# A nanobody against a DUF3617 family protein

The target, a DUF3617 family protein from unclassified Alphaproteobacteria (possibly one domain of it): MRTVFVLVSALLPSVSLADSVRHLSVPERFWGTWAPDTDLCRDHKAIFVVSAKGYVTSQASCTVQWVTETAGAGGSIYSAHMRCSNPDAPDEITEVNRVIVPNDRGELSAGPDFGQLKSYRRCPAN

The starting nanobody: QVQLQESGGGLVAAGGSLRLSCAASGNTYLTYSYGWYRQAPGKERELVASIRNDGRTRYADSVKGRFTISRDNAKNTVYLAMASLKPEDTAVYYCAAITLEDIARSARGFGAYAYWGQGTQVTVSS

Co-folded model of the target and the binder:
Amino acid sequence: MRTVFVLVSALLPSVSLADSVRHLSVPERFWGTWAPDTDLCRDHKAIFVVSAKGYVTSQASCTVQWVTETAGAGGSIYSAHMRCSNPDAPDEITEVNRVIVPNDRGELSAGPDFGQLKSYRRCPAN
Amino acid sequence: QVQLQESGGGLVAAGGSLRLSCAASGNTYLTYSYGWYRQAPGKERELVASIRNDGRTRYADSVKGRFTISRDNAKNTVYLAMASLKPEDTAVYYCAAITLEDIARSARGFGAYAYWGQGTQVTVSS
């Protein structure tokens, strides 16, 4: 008289959480005006402006289609998927991706891919 | 966020000259473009001239060679110098502006204006 319980764990395939989270708009943490240096916040050629659905420079107006957030070793990595027009040819729409990596100081690195990031500072709201 | 106030309108004889001014205040440092529009009685409002933050200008065909748009960034002021005035130039003249933030927020692209002055009357007597 001794019953041995054998627990049989069903090995279900692990359904991982997705590698990424899709945002339908730009997360609010990125909204604002960004420049390589705060000295350049009034230089229209050096800045970009971000909103919920917009990414705008003096040379391009982009509508953000979605933003993919992926976990990285140092925190989240974001990729904005956009449709952009040029003020000189507004009917010519291009698909553009932009990688955005925030840091703990409220700064970000951004570029066309992870290997071509440049640093940016948030411009004062004034 | 941008307030616009026109001045310099009035009565002038045909062949004469006027200079309109548009004083901009508020959050003006991200202004992408200024425009001058006019509306004669019974007519639709029409673009007269525009100036981009990079200095590029555009003119309606009816005013080319007679009108000049310019801006003074230190004074936050846009000008419309009008020469060789004709009775057909009689209208209310409006200053308009758009910022990079407005373009980004609306996600509409270039070519629209978000801020308008109250207008200044120009009357050209024959």

The site combined a hydrophobic patch (target I47, V49 and V56), a polar flank (R42, H44 and N126), and the segments S58–S61 and N86–D88. Initially, the binder's CDR1 lay against the polar flank and S58, CDR2 reached H44, P87 and D88, and CDR3 covered the hydrophobic patch and the surface around S61. Numbering runs sequentially along each chain, without an antibody scheme.

All structures and outcomes here are predictions, scored by computer and untested by experiment. Each round mutated the best design so far, called the reference, and was compared with it.

## Round 1: Y32L/F110L

With Y32L/F110L, the modelled interface deteriorated sharply. Binder Y32 in CDR1 had rested on target S58, while F110 in CDR3 had spread over A60, S61, N86 and P87. The variant could not be placed reliably and was dropped. Leucine lacks the broad, flat face of an aromatic ring, which may suit these surfaces, but either mutation could have been responsible.

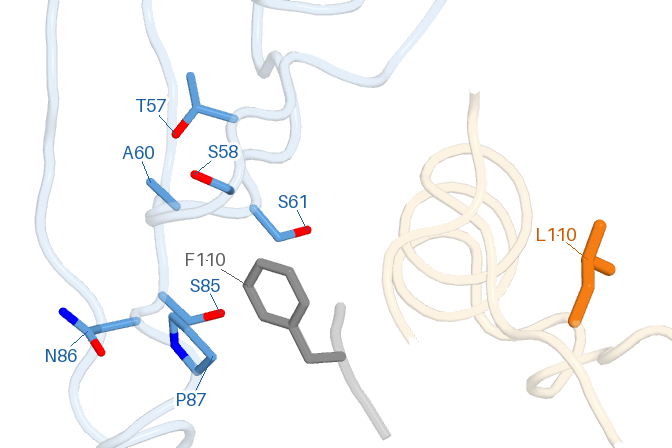
F110L laid onto the earlier design's pose near target A60, S61, N86 and P87, with the old side chain gray, the new one orange and target residues blue. In every panel, a dashed line is a polar contact in that particular model; the description keeps to bonds found in a majority of the models.

## Round 2: A104V

A104V scored far below the reference. This CDR3 alanine had nestled against target V49 and V56, its backbone hydrogen-bonded to S51. With valine, no dependable pose emerged. Backbone bonding holds two chains close together, so there was probably no room for a branched side chain, even among hydrophobic neighbours. Alanine stayed.

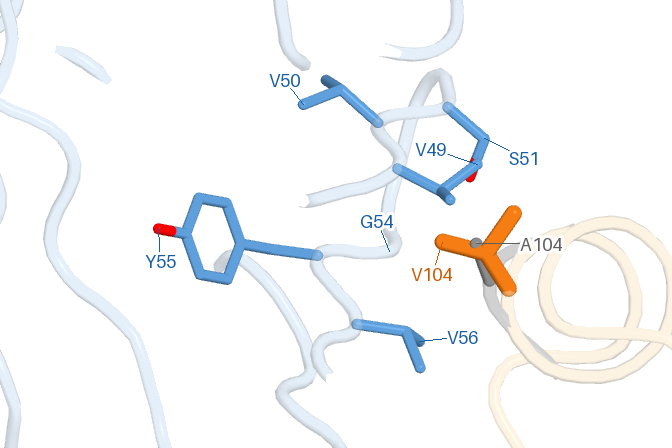
A104V beside target V49, S51 and V56.

## Round 3: Y29A/F110P

Y29A/F110P was greatly inferior by the score and was discarded. Binder Y29 in CDR1 had leaned on target R42 and N126, with a backbone hydrogen bond to H44. The variant's placement was uncertain. Both rings were gone, and proline also constrains the backbone, which might have distorted CDR3 where F110 had covered the target. These effects could not be separated.

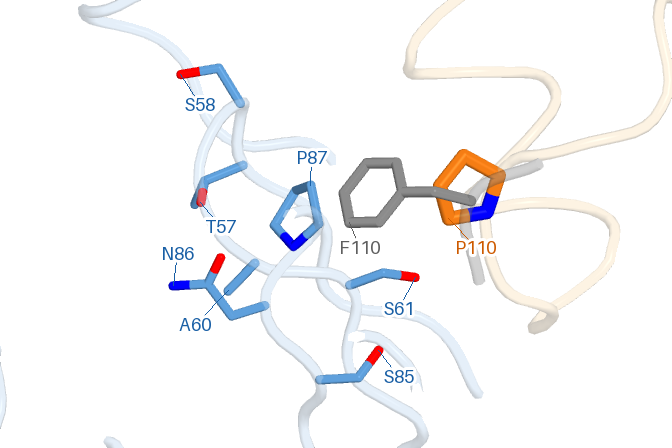
F110P near target A60, S61, N86 and P87.

## Round 4: T31I/G111D

The modelled interface improved with T31I/G111D, which became the reference. Binder position 31 in CDR1 only grazed target H44, as either threonine or isoleucine, and position 111 in CDR3 made no consistent contact before or after. The contacts did not explain the gain. Replacing a flexible glycine might have steadied CDR3, but neither mutation was tested alone.

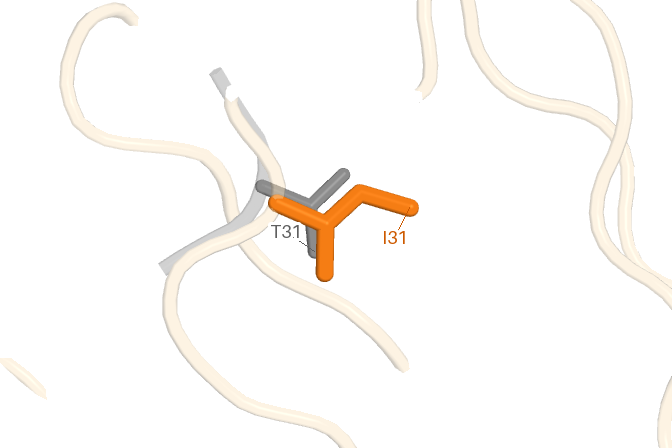
T31I, with no target residue near enough to be drawn.

## Round 5: Y29Q/E101T

Y29Q/E101T scored below the reference and was set aside. Glutamine at binder position 29 kept the packing on target R42 and the backbone bond to H44 but no longer reached N126. Position 101 in CDR3 merely brushed V49 in both forms. The lost contact or the removal of a negative charge could have mattered, and the pair left this open.

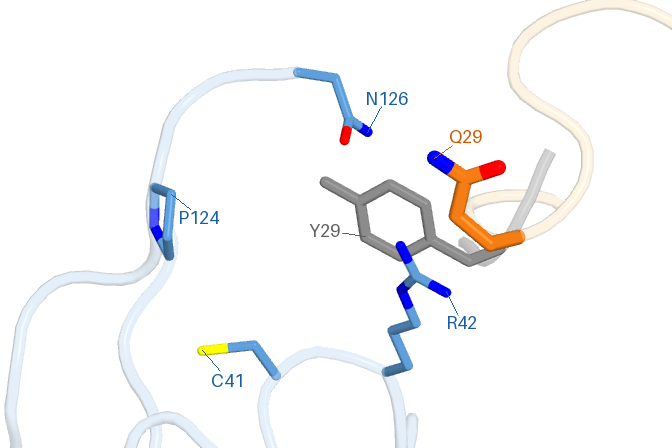
Y29Q beside target R42 and N126.

## Round 6: Y29S

Y29S left the score essentially level, and the reference was kept. The binder's serine gave up tyrosine's packing on target R42 and N126, hydrogen-bonded to R42 instead, and preserved the backbone bond to H44. A ring was therefore dispensable here, perhaps because the new polar bond compensated. This also made the loss of N126 alone a weak explanation for round 5.

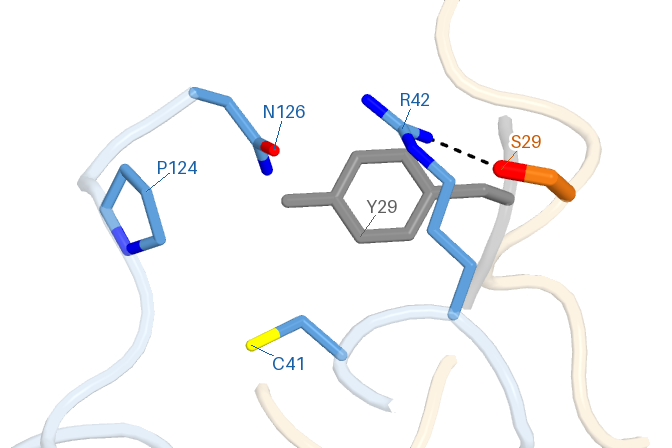
Y29S near target R42 and N126.

## Round 7: Y29R/R56M

Y29R/R56M proved inferior by the score and was not kept. Binder R29 still lay against target R42 and N126, and it bonded to the backbone of P124, but the backbone bond to H44 disappeared. In CDR2, methionine replaced the R56 salt bridge to target D88 with a glancing touch, and binder L100 lost contact with V56. Breaking an ion pair and placing a positive charge beside R42 were both plausible costs.

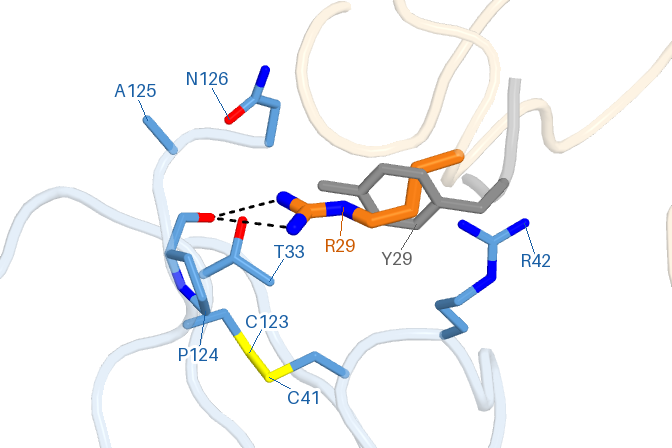
Y29R among target R42, P124 and N126.

## Round 8: I103Y/R105Y

I103Y/R105Y fell far below the reference and was dropped. In CDR3, I103 had packed against target V56, while R105 had only skimmed S51. No trustworthy arrangement was found with the two tyrosines. Bulky rings on either side of the closely fitted A104 may have crowded the patch, although the fault could not be assigned to one of them.

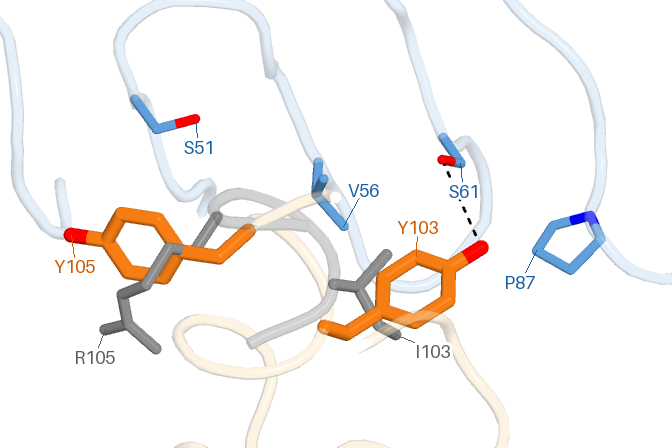
I103Y/R105Y near target S51, V56, S61 and P87.

## Round 9: Y32H

With Y32H, the modelled interface deteriorated, so tyrosine was retained. The binder's histidine still met target S58 and added packing on H44, while binder Y29 lost touch with N126. An extra contact did not make a better interface. The shorter, more polar ring presumably fitted beside S58 less well than tyrosine.

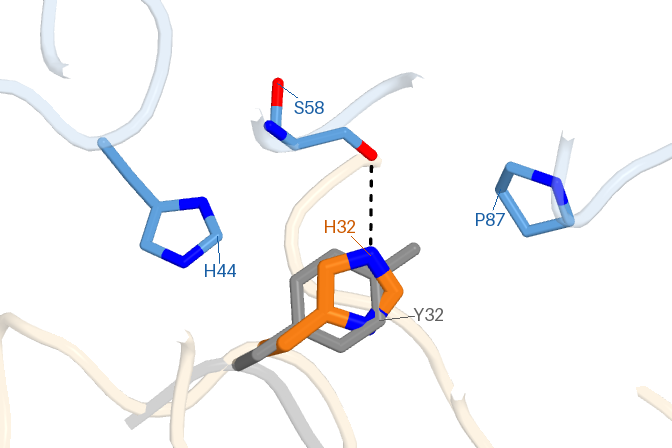
Y32H with target H44, S58 and P87.

## Round 10: L100V/A104L

L100V/A104L was markedly inferior by the score and was discarded. Binder L100 in CDR3 had reached target I47 and V56, next to the spot where A104 met V49 and V56. The variant had no credible pose. Leucine at 104 probably overfilled the space, as round 2 would suggest, while the shorter valine at 100 may have left a gap. Their separate costs remained unknown.

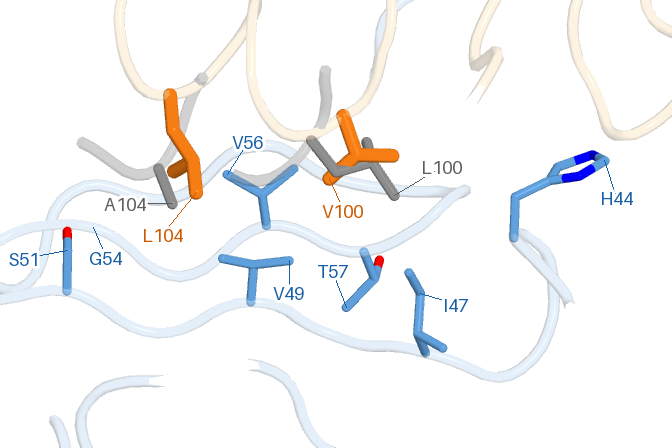
L100V/A104L against target I47, V49, S51 and V56.

## Round 11: L100S

The modelled interface deteriorated severely with L100S, and leucine stayed. Its packing on target I47 and V56 gave way to an uncertain placement of the whole binder. Serine is short and polar, so it probably could not cover these nonpolar side chains. This single mutation marked binder L100 as a likely hydrophobic anchor.

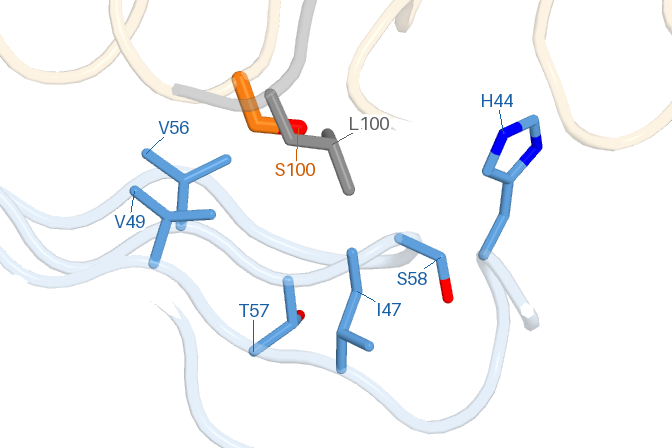
L100S facing target I47 and V56.

## Round 12: N53H

N53H scored above the reference and replaced it. In CDR2, asparagine had both packed against and hydrogen-bonded to target H44, whereas histidine kept only the packing. The backbone bond to H44 passed from binder Y29 to L30, Y29 left target N126, and binder R52 left P87. Ring-to-ring contact with H44, or the accompanying adjustment of CDR1, may have outweighed these losses.

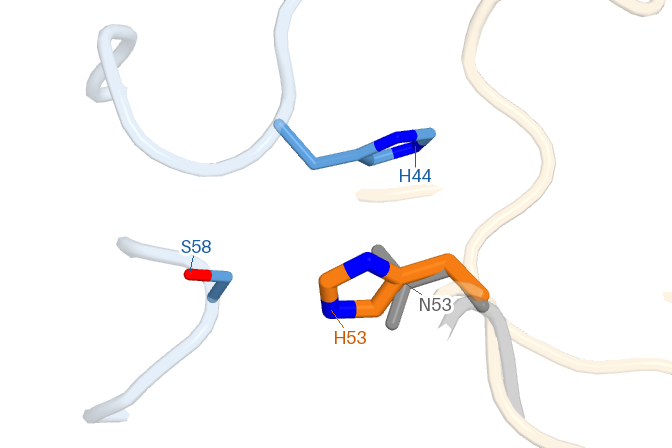
N53H beside target H44 and S58.

## Round 13: Y29W/D54S

Y29W/D54S scored about the same as the reference and was not adopted. The binder's tryptophan lay on target R42, as tyrosine had. Position 54 in CDR2 had no lasting target contact in either form, and binder R52 regained P87. The larger ring appeared to be tolerated, although opposing effects of the two mutations could not be excluded.

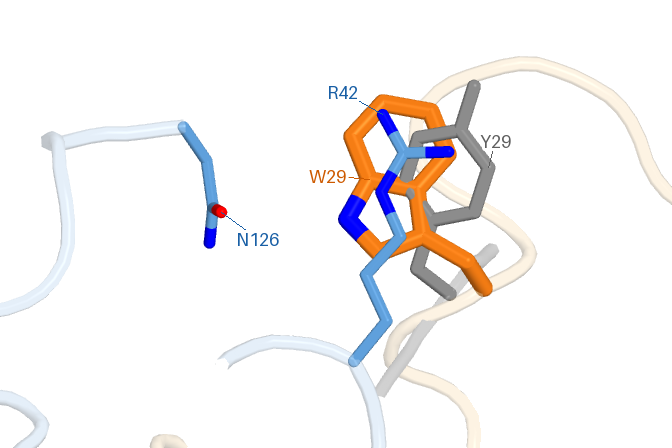
Y29W near target R42 and N126.

## Round 14: Y32T

Y32T was inferior by the score and was set aside. In this reference, binder Y32 packed on target S58 and hydrogen-bonded to its backbone. Threonine did neither and only grazed H44. Binder L30 lost its bond to H44 and L100 its contact with T57, although R52 recovered P87. Threonine has a hydroxyl too, but apparently lacked the reach to use it here.

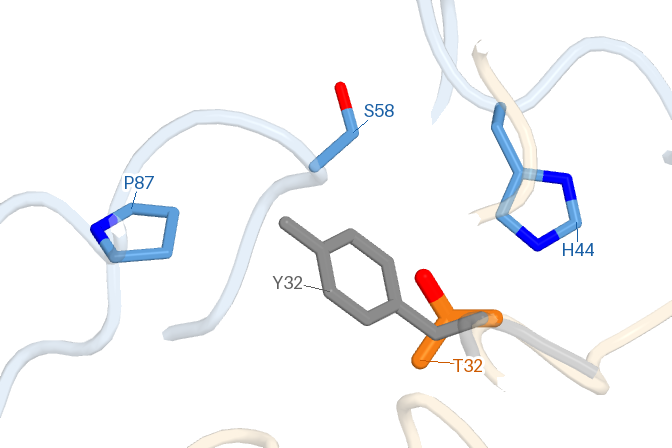
Y32T with target H44, S58 and P87.

## Round 15: Y29W/R105V

Y29W/R105V was superior by the score and became the reference. Binder W29 took over tyrosine's packing on target R42, and V105 in CDR3, like the arginine before it, hardly met S51. The contacts offered no clear explanation. Since Y29W had brought no gain alongside D54S, removing the long, charged R105 may have helped, but neither mutation was isolated.

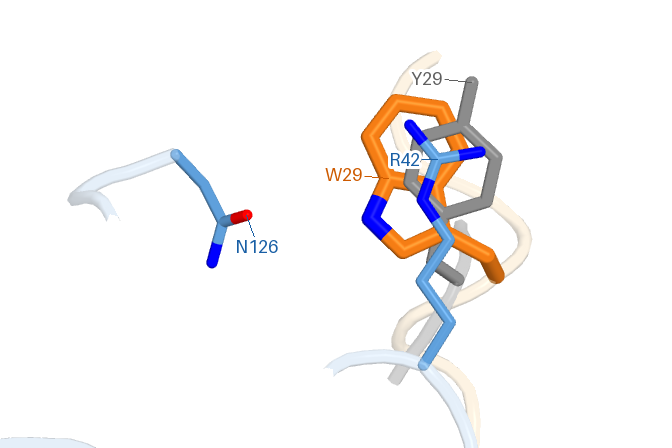
Y29W alongside target R42 and N126.

## Round 16: Y32T

On the new reference, Y32T scored far lower and was discarded. Binder Y32 had packed against both target H44 and S58 while bonding to the S58 backbone, and threonine kept only a faint touch on H44. Binder L30 again lost its bond to H44, L100 lost S58, and R52 gained P87. The repeated pattern suggested that tyrosine also supported neighbouring contacts in CDR1 and CDR3.

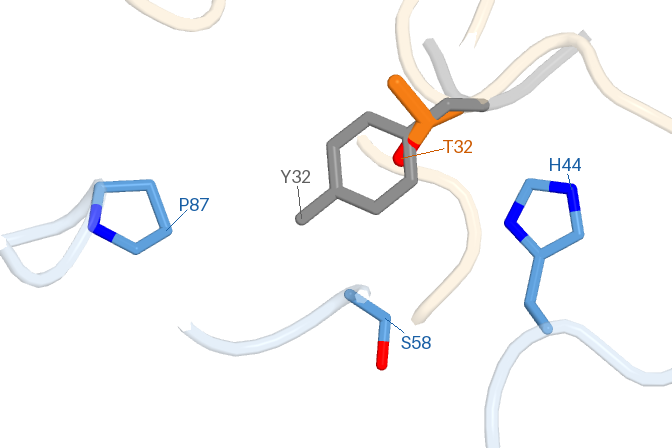
Y32T near target H44, S58 and P87.

## The final design

The best design came from round 15 and carried Y29W/T31I/N53H/R105V/G111D. It scored far above the start, and its predicted interface was moderately confident.

Its sequence: QVQLQESGGGLVAAGGSLRLSCAASGNTWLIYSYGWYRQAPGKERELVASIRHDGRTRYADSVKGRFTISRDNAKNTVYLAMASLKPEDTAVYYCAAITLEDIAVSARGFDAYAYWGQGTQVTVSS

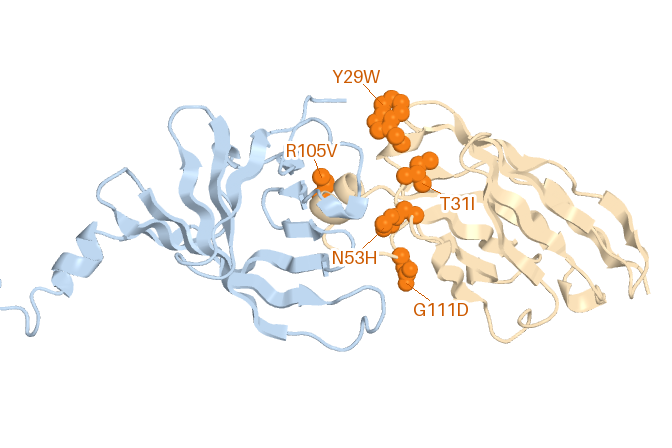
The final complex, with the target pale blue, the binder pale orange and the side chains that differ from the start as orange spheres.

## What the target wants from a binder

At the hydrophobic patch, the predictions favor a long nonpolar side chain at binder position 100 and a small one at 104. Leucine spanned target H44, I47 and V56–S58, while alanine fitted against V49 and V56 with its backbone bonded to S51. They also favor tyrosine at 32, which combined packing with a bond to the S58 backbone, and histidine over asparagine at 53, against H44.

Binder I103 on target V56, F110 across S58, A60, S61, N86 and P87, and the R52 and R56 salt bridges to D88 completed the core. These appear worth keeping, although none was mutated alone. Position 29, beside R42, accepted serine or tryptophan, and the changes carried forward at 31, 105 and 111 lay at the margins of the interface.

The predictions argue against enlarging A104, making position 100 small and polar, or shortening Y32. With less certainty, they also disfavor removing the F110 ring, crowding CDR3 with tyrosines, or giving up the positive charge facing target D88.